Designing a minibinder against a PTS EIIA domain

The surface our binder covers belongs to a PTS EIIA type-1 domain-containing protein from Atopobiaceae. It combines strands, loops and helical stretches, with exposed hydrophobic side chains among acidic ones. The binder is a 63-residue helical protein.

Target sequence: MGLFDLFSGRGGVCVLSPAAGEALPLSSCSDPVFAQGMMGRGVVLLPSEGRLCSPVDGSVEVVFDTLHAIGIRSDSGLDVMLHVGIDTVELNAAPFVAHVRVGDRVRAGQPLLDADLDAIRKAGKSTETVVTVTDADERQVSDFASGSLRRGDVLFSVR

Starting binder: SAFLYRLTVGVYKRVKRANGENTDILSDDDFAQIRRAFKIFIAALKAGKSLSTADVRSMRELQ

Computed backbone of the complex, before any changes:
């Protein structure tokens, strides 16, 4: 991901699925702030596994103290947010183990976070996992995946 | 965090656009509101609160 990719427009940047699961339209998310695109555009994943891997090559810029969300600045200049579950901030990090810190360089497919999906469900929380680009209002976001995915399949593209 | 600040700017613009306002050029007053919203977001995160509907609603009330 070089400077040339940022200015070329050659089919854009792929954002990869952080886990196996089922991809659904972001508009179907049970939280209306995510569903309405206020936190950016992207996809909702219903993960079938709790190991969440980086959707992009980049630098980790935020790891929430409650470990439910991670923000990555991609090498192509996109802000990508991985948000695991809905209202899972309220679980005070209990179901999560982070494998990265702010400042770490990551590659797509590199483990970021383990989430105990059963613990999240037992606490009465949705496991809907939101993957968005939060600063791409001026870009074309397309190629949204739907249905069954494996980790590393294309989730959506940003041009 | 620079990421969270950029997120705050993005949410602010999206709220303005939803209200029919132009976001191509932001005034000094817009940036003052963004700084206030950013402080609210950071305080909410330290208190263990969600970035979801409640935080965006707070930004709408600042306008």

Every structure and binding effect here is a computer prediction, with nothing measured. Each candidate is built on the baseline, meaning the best design so far, and compared with it.

1. We begin with L7W and L45V. In the binder's first helix, L7 rests against target M39 and T134; in its second, L45 meets target F64. Following these replacements, the binder is predicted to bind far less tightly. No reliable pose emerges. Tryptophan may be too bulky or valine too short, but we cannot separate the two.

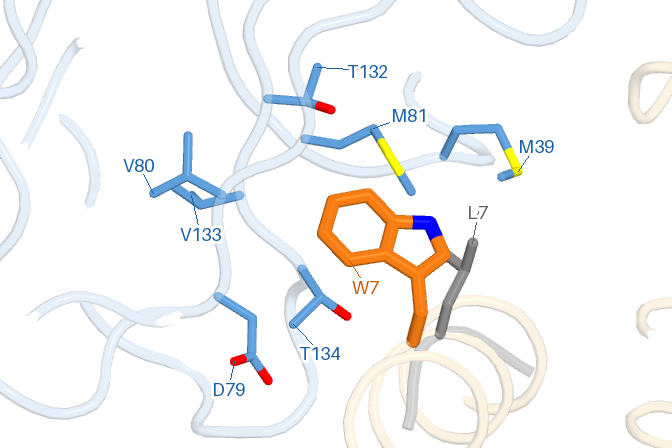
L7W beside target M39, M81 and T134, with the old side chain gray, the new one orange and target residues blue. The close-ups each come from a single predicted structure, whose polar contacts are dashed; the description keeps to bonds found in a majority of the models.

2. Next come S1F, at a terminal residue grazing target E61 and V62, and L45F, opposite target F64. One would expect this variant to bind more weakly. F45 still meets F64, while F1 finds no stable partner. Binder F3 loses its backbone hydrogen bond to target E61 and its contact with M81, though these losses may not be the cause.

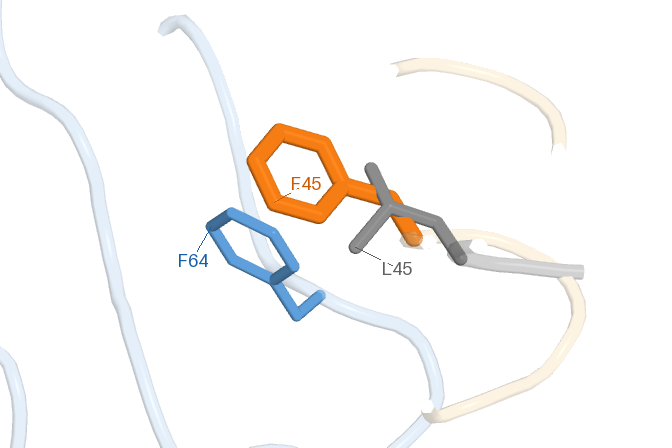
L45F beside target F64.

3. V15I alters a residue brushing target M38, and R17K one forming salt bridges with target D137 and E138. The prediction flags little change in affinity, so the baseline stays. I15 makes no lasting contact, and K17 keeps only the D137 bridge, which binder R14 gives up. Lysine's positive charge may suffice here. Binder F3 loses the same contacts as in the previous candidate, suggesting they are dispensable.

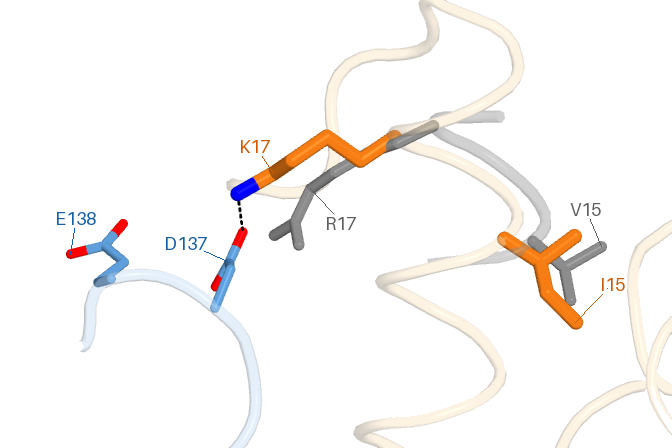
R17K and V15I, with target D137 and E138.

4. Now take R6D and S50V. Binder R6 bridges target E61 and D79, despite lying near positive R73; S50, in a loop, skims target D87 and V89. For predicted binding, the pair is very harmful. There is no dependable pose to inspect, but aspartate facing two carboxylates would plausibly be repelled.

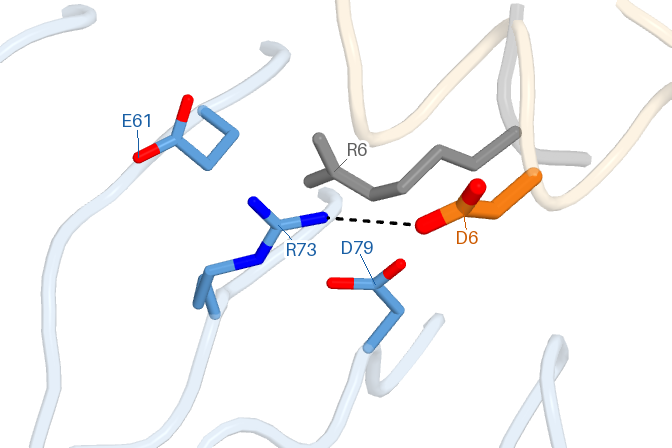
R6D near target E61, R73 and D79.

5. F3H comes with R6K. Binder F3 lies across the target's strands, touching E61, V62, G71, I72, D79, V80 and M81, next to the salt bridges of binder R6. This candidate is a much weaker predicted binder, with no convincing pose. Since lysine preserves the charge, suspicion falls on the smaller, more polar histidine, although arginine's shape may matter too.

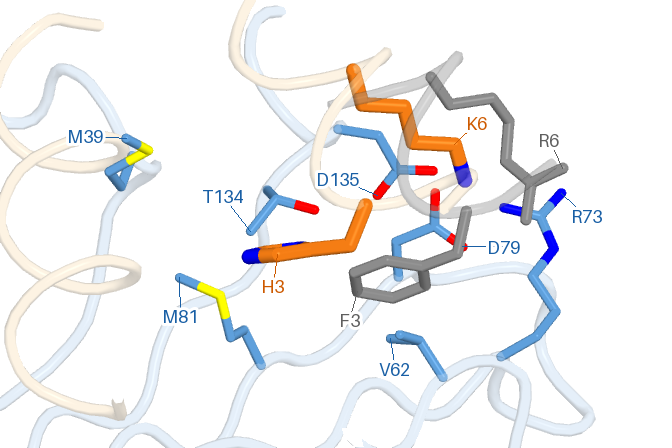
F3H and R6K, overlaid on the baseline pose, near target V62, R73, D79 and M81.

6. F3N changes that same strand-facing residue, and L45Y changes the leucine against target F64. The mutant should bind far less avidly than the baseline. Again the model cannot place it with confidence. Asparagine offers little surface to cover target V62 and M81, a likely cost, though tyrosine may contribute.

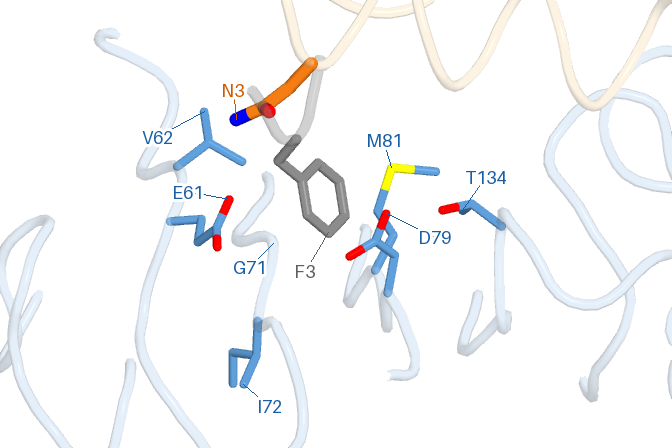
F3N, overlaid on the baseline pose, near target V62, I72 and M81.

7. Consider R14A with L45S. Binder R14 hydrogen-bonds to the backbone of target M38 and T134, leans on M38 and bridges D137; L45 touches target F64. With these replacements, the binder is expected to bind less tightly. A14 retains only the M38 contact, and S45 still reaches F64. The missing polar bonds are a reasonable explanation, alongside serine's smaller surface.

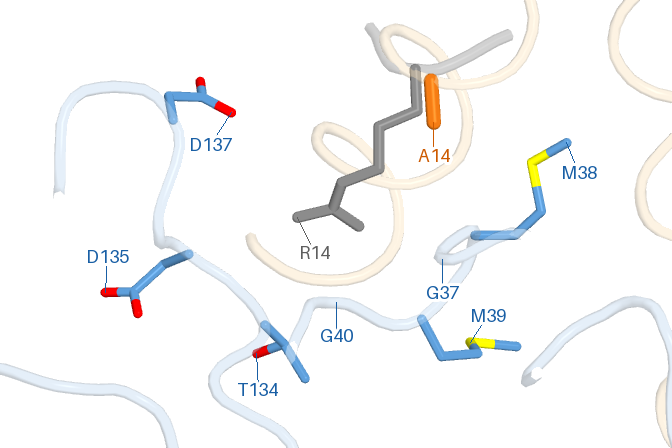
R14A near target M38, T134 and D137.

8. F3W returns to the residue on the target's strands, while T8H changes a first-helix position with no regular partner. We would expect this variant to bind far more tightly, and it becomes the baseline. W3 keeps most of the packing, adds target T134 and hydrogen-bonds to the backbone of I72. H8 makes no stable contact. The indole, a broad ring with a hydrogen-bond donor, probably explains the gain, although it is not tested alone.

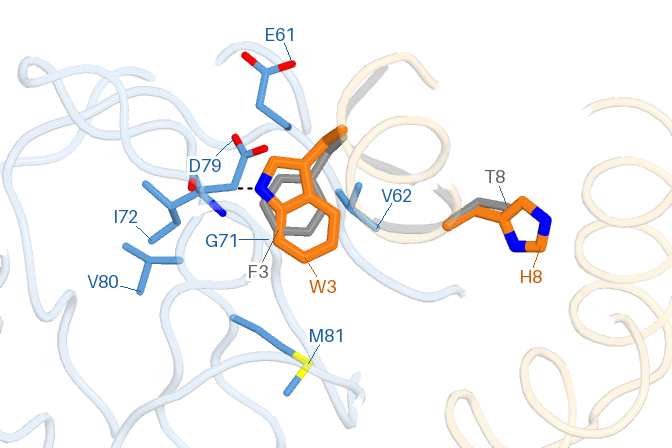
F3W and T8H, with target E61, V62, I72 and M81.

9. In the binder's third helix, L51A and V56A shorten residues touching target F64 and V33, respectively. The prediction points to a large loss of affinity. Neither alanine holds onto the target, the pose shifts, and binder L45 and S52 lose their contacts. These hydrophobic side chains seem to keep this side of the binder seated.

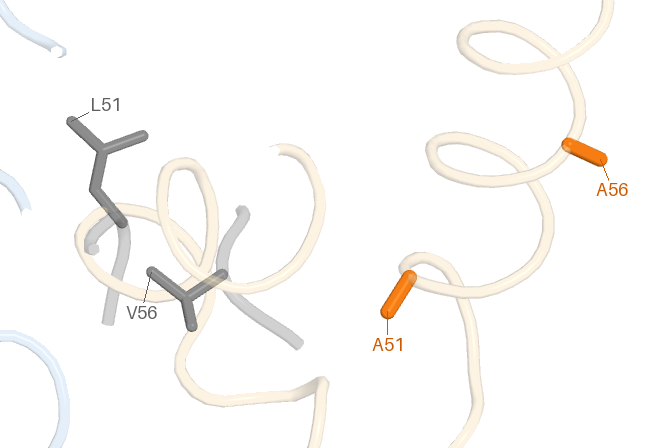
L51A and V56A, with the old binder overlaid on the new pose and no target residue close enough to draw.

10. L4K changes a residue lightly touching target V62 and F64; R14H changes the arginine bonded to target M38, T134 and D137. Together they are highly detrimental to modelled binding, and no trustworthy pose results. Histidine may lack arginine's reach, while lysine would put a charge beside hydrophobic surface.

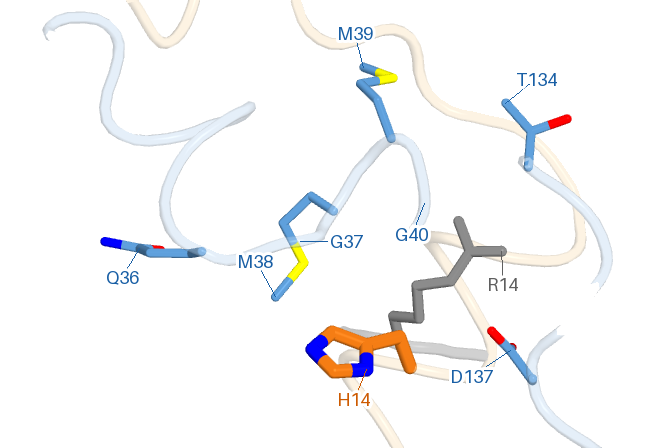
R14H, overlaid on the baseline pose, near target M38, T134 and D137.

11. R14Q revisits that arginine, together with L51R at the leucine against target F64. This binder comes out far weaker in the prediction. Q14 keeps only its packing on M38. In a shifted pose, R51 bridges target D87 and E90 and touches V89, while binder S52 leaves target D31 and V33. The new salt bridges apparently cannot repay what is lost.

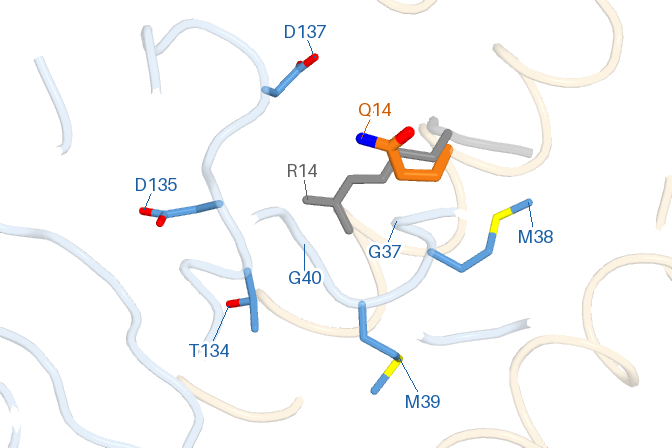
R14Q near target M38, T134 and D137.

12. S1Q alters the terminus near target E61 and V62, and R17A removes an arginine now paired with target D137. This mutant should bind less avidly. Q1 only brushes V62, and A17 has no steady partner. Given that lysine was tolerated at binder position 17, the missing positive charge is the likelier cause.

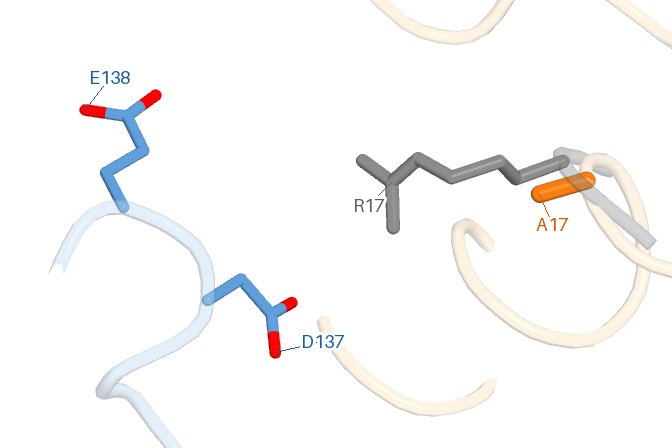
R17A near target D137 and E138.

13. We turn to W3H and V11Y. Binder W3 covers the target's strands and bonds to I72, while V11 sits against target M38 and M39. After these replacements, predicted binding is far weaker, and the pose is unresolved. Histidine can donate a hydrogen bond but probably covers too little surface; tyrosine might also crowd the methionines.

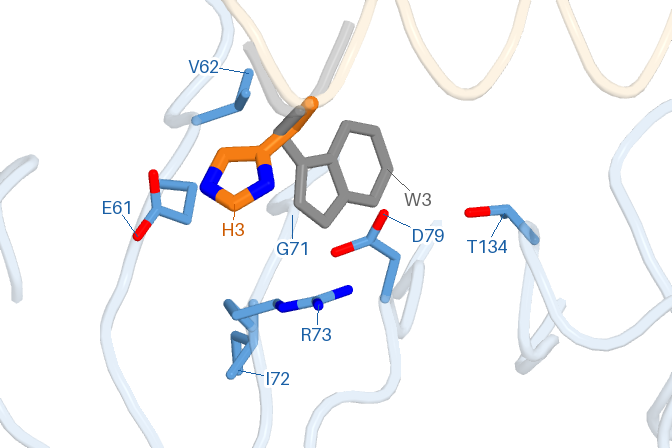
W3H, overlaid on the baseline pose, near target V62, I72 and T134.

14. L7M changes the leucine on target M39 and T134. S52V changes a third-helix serine that hydrogen-bonds to target D31 and touches V33. One would expect much weaker binding from this variant. M7 keeps both contacts, whereas V52 lies against target M39, F64 and H83 instead. Losing the hydroxyl that pairs with D31 is a plausible cause, though methionine is not cleared.

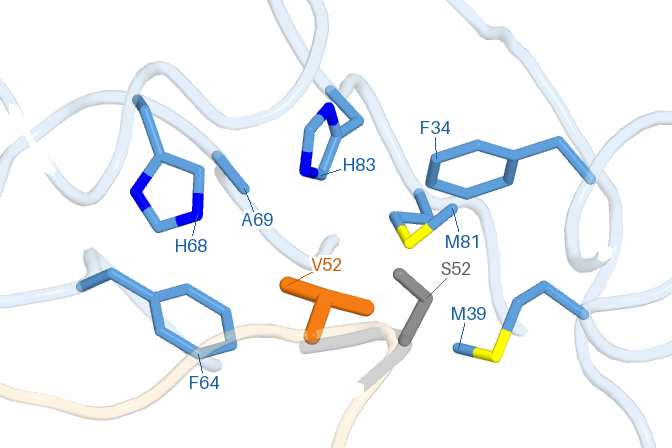
S52V near target M39, F64 and H83.

15. A37L changes a second-helix residue with no lasting target contact, and D55V a third-helix aspartate against target M39. The computation signals a gain in affinity, making this the baseline. Binder L37 still has no partner, but V55 packs against both V33 and M39 of the target. Removing a charge from that hydrophobic patch probably helps, though L37 could act through the fold. Meanwhile, binder K13 takes over the target D137 bridge from R14, and binder V9 and K13 reach target A136.

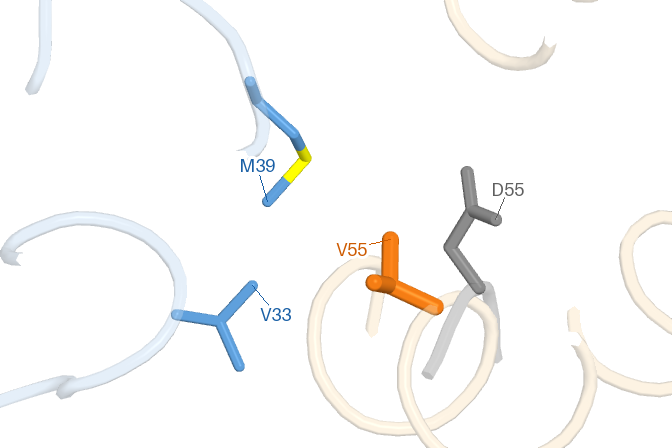
D55V beside target V33 and M39.

16. L7R and R14P both fall in the first helix. L7 touches target M39 and T134, and R14 now bonds to the backbone of target M38 and D135. For computed binding, the combination is severely damaging, leaving no credible pose. Arginine would bring charge into a packed site, and proline would both remove the bonds and tend to disrupt the helix.

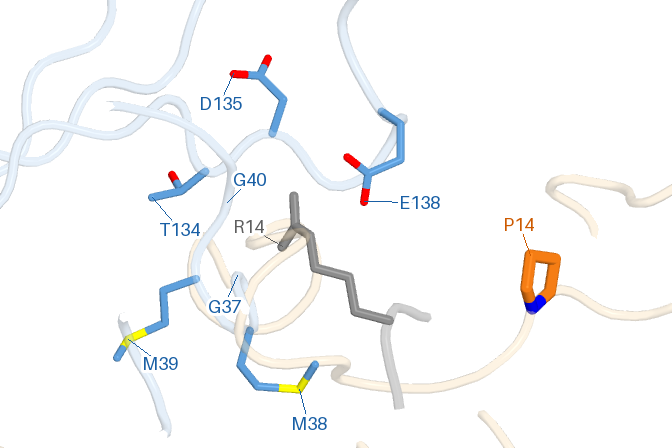
R14P, overlaid on the baseline pose, near target M38, T134 and D135.

17. L7F again changes the leucine on target M39 and T134, while K49E reverses a loop charge at the edge of target V89. The result is a comparable predicted binder, and the baseline stands. F7 keeps both partners and adds target M81, while E49 remains peripheral. There seems to be room for a phenyl ring, without an evident benefit.

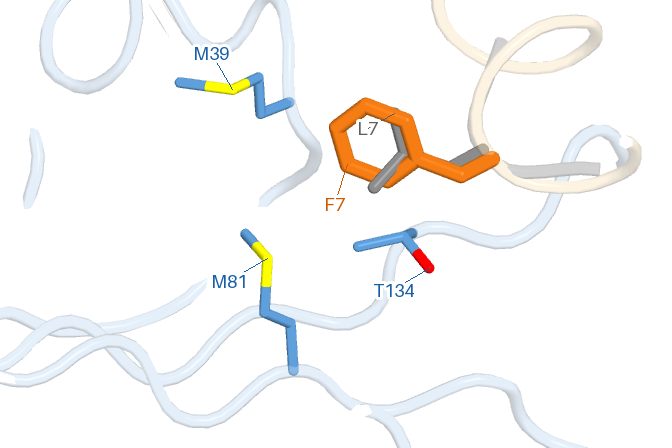
L7F beside target M39, M81 and T134.

18. R6V removes the arginine bridging target E61 and D79, and G10Y enlarges a first-helix glycine just touching target A136. The mutant should bind less avidly than the baseline. V6 only grazes target D79 and T134. Y10 bonds to the backbone of target G37 and packs against M38, M39, G40 and T134, but binder L7, V9 and K13 each lose a contact. The lost salt bridges, or crowding by tyrosine, may outweigh its new contacts.

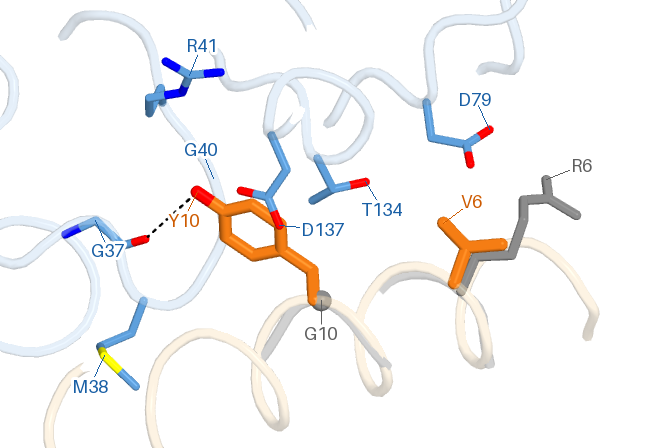
G10Y and R6V near target G37, M38, D79 and T134.

The best design overall is candidate 15, carrying F3W, T8H, A37L and D55V. It has a confidently modelled interface and is predicted to bind far better than the start.

Final binder: SAWLYRLHVGVYKRVKRANGENTDILSDDDFAQIRRLFKIFIAALKAGKSLSTAVVRSMRELQ

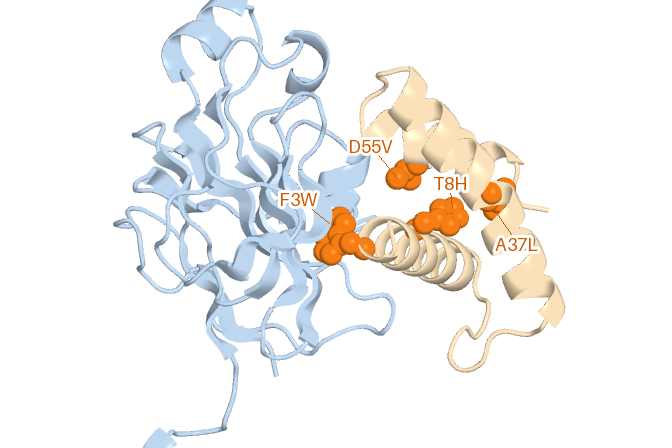
The final complex, with the target pale blue, the binder pale orange and side chains that differ from the start as orange spheres.

So what does this target want? Because replacements come in pairs, each preference is an inference. The predictions favor a large aromatic at binder position 3, especially tryptophan, covering target V62 and M81 and bonding to the I72 backbone. They favor arginine at binder position 6 for target E61 and D79, arginine at 14 for the backbone around target M38, and positive charge at 13 and 17 near target D137.

They also favor hydrophobic packing on target V33, M38, M39 and F64: leucine or phenylalanine at binder position 7, leucine at 45 and 51, and valine at 11 and 55. Binder S52 supplies a hydroxyl for target D31. What they disfavor is a smaller polar residue at position 3, replacing the arginines at 6 and 14, trimming the third helix's hydrophobic side chains, or charging the hydrophobic contacts, even where new bonds appear in exchange.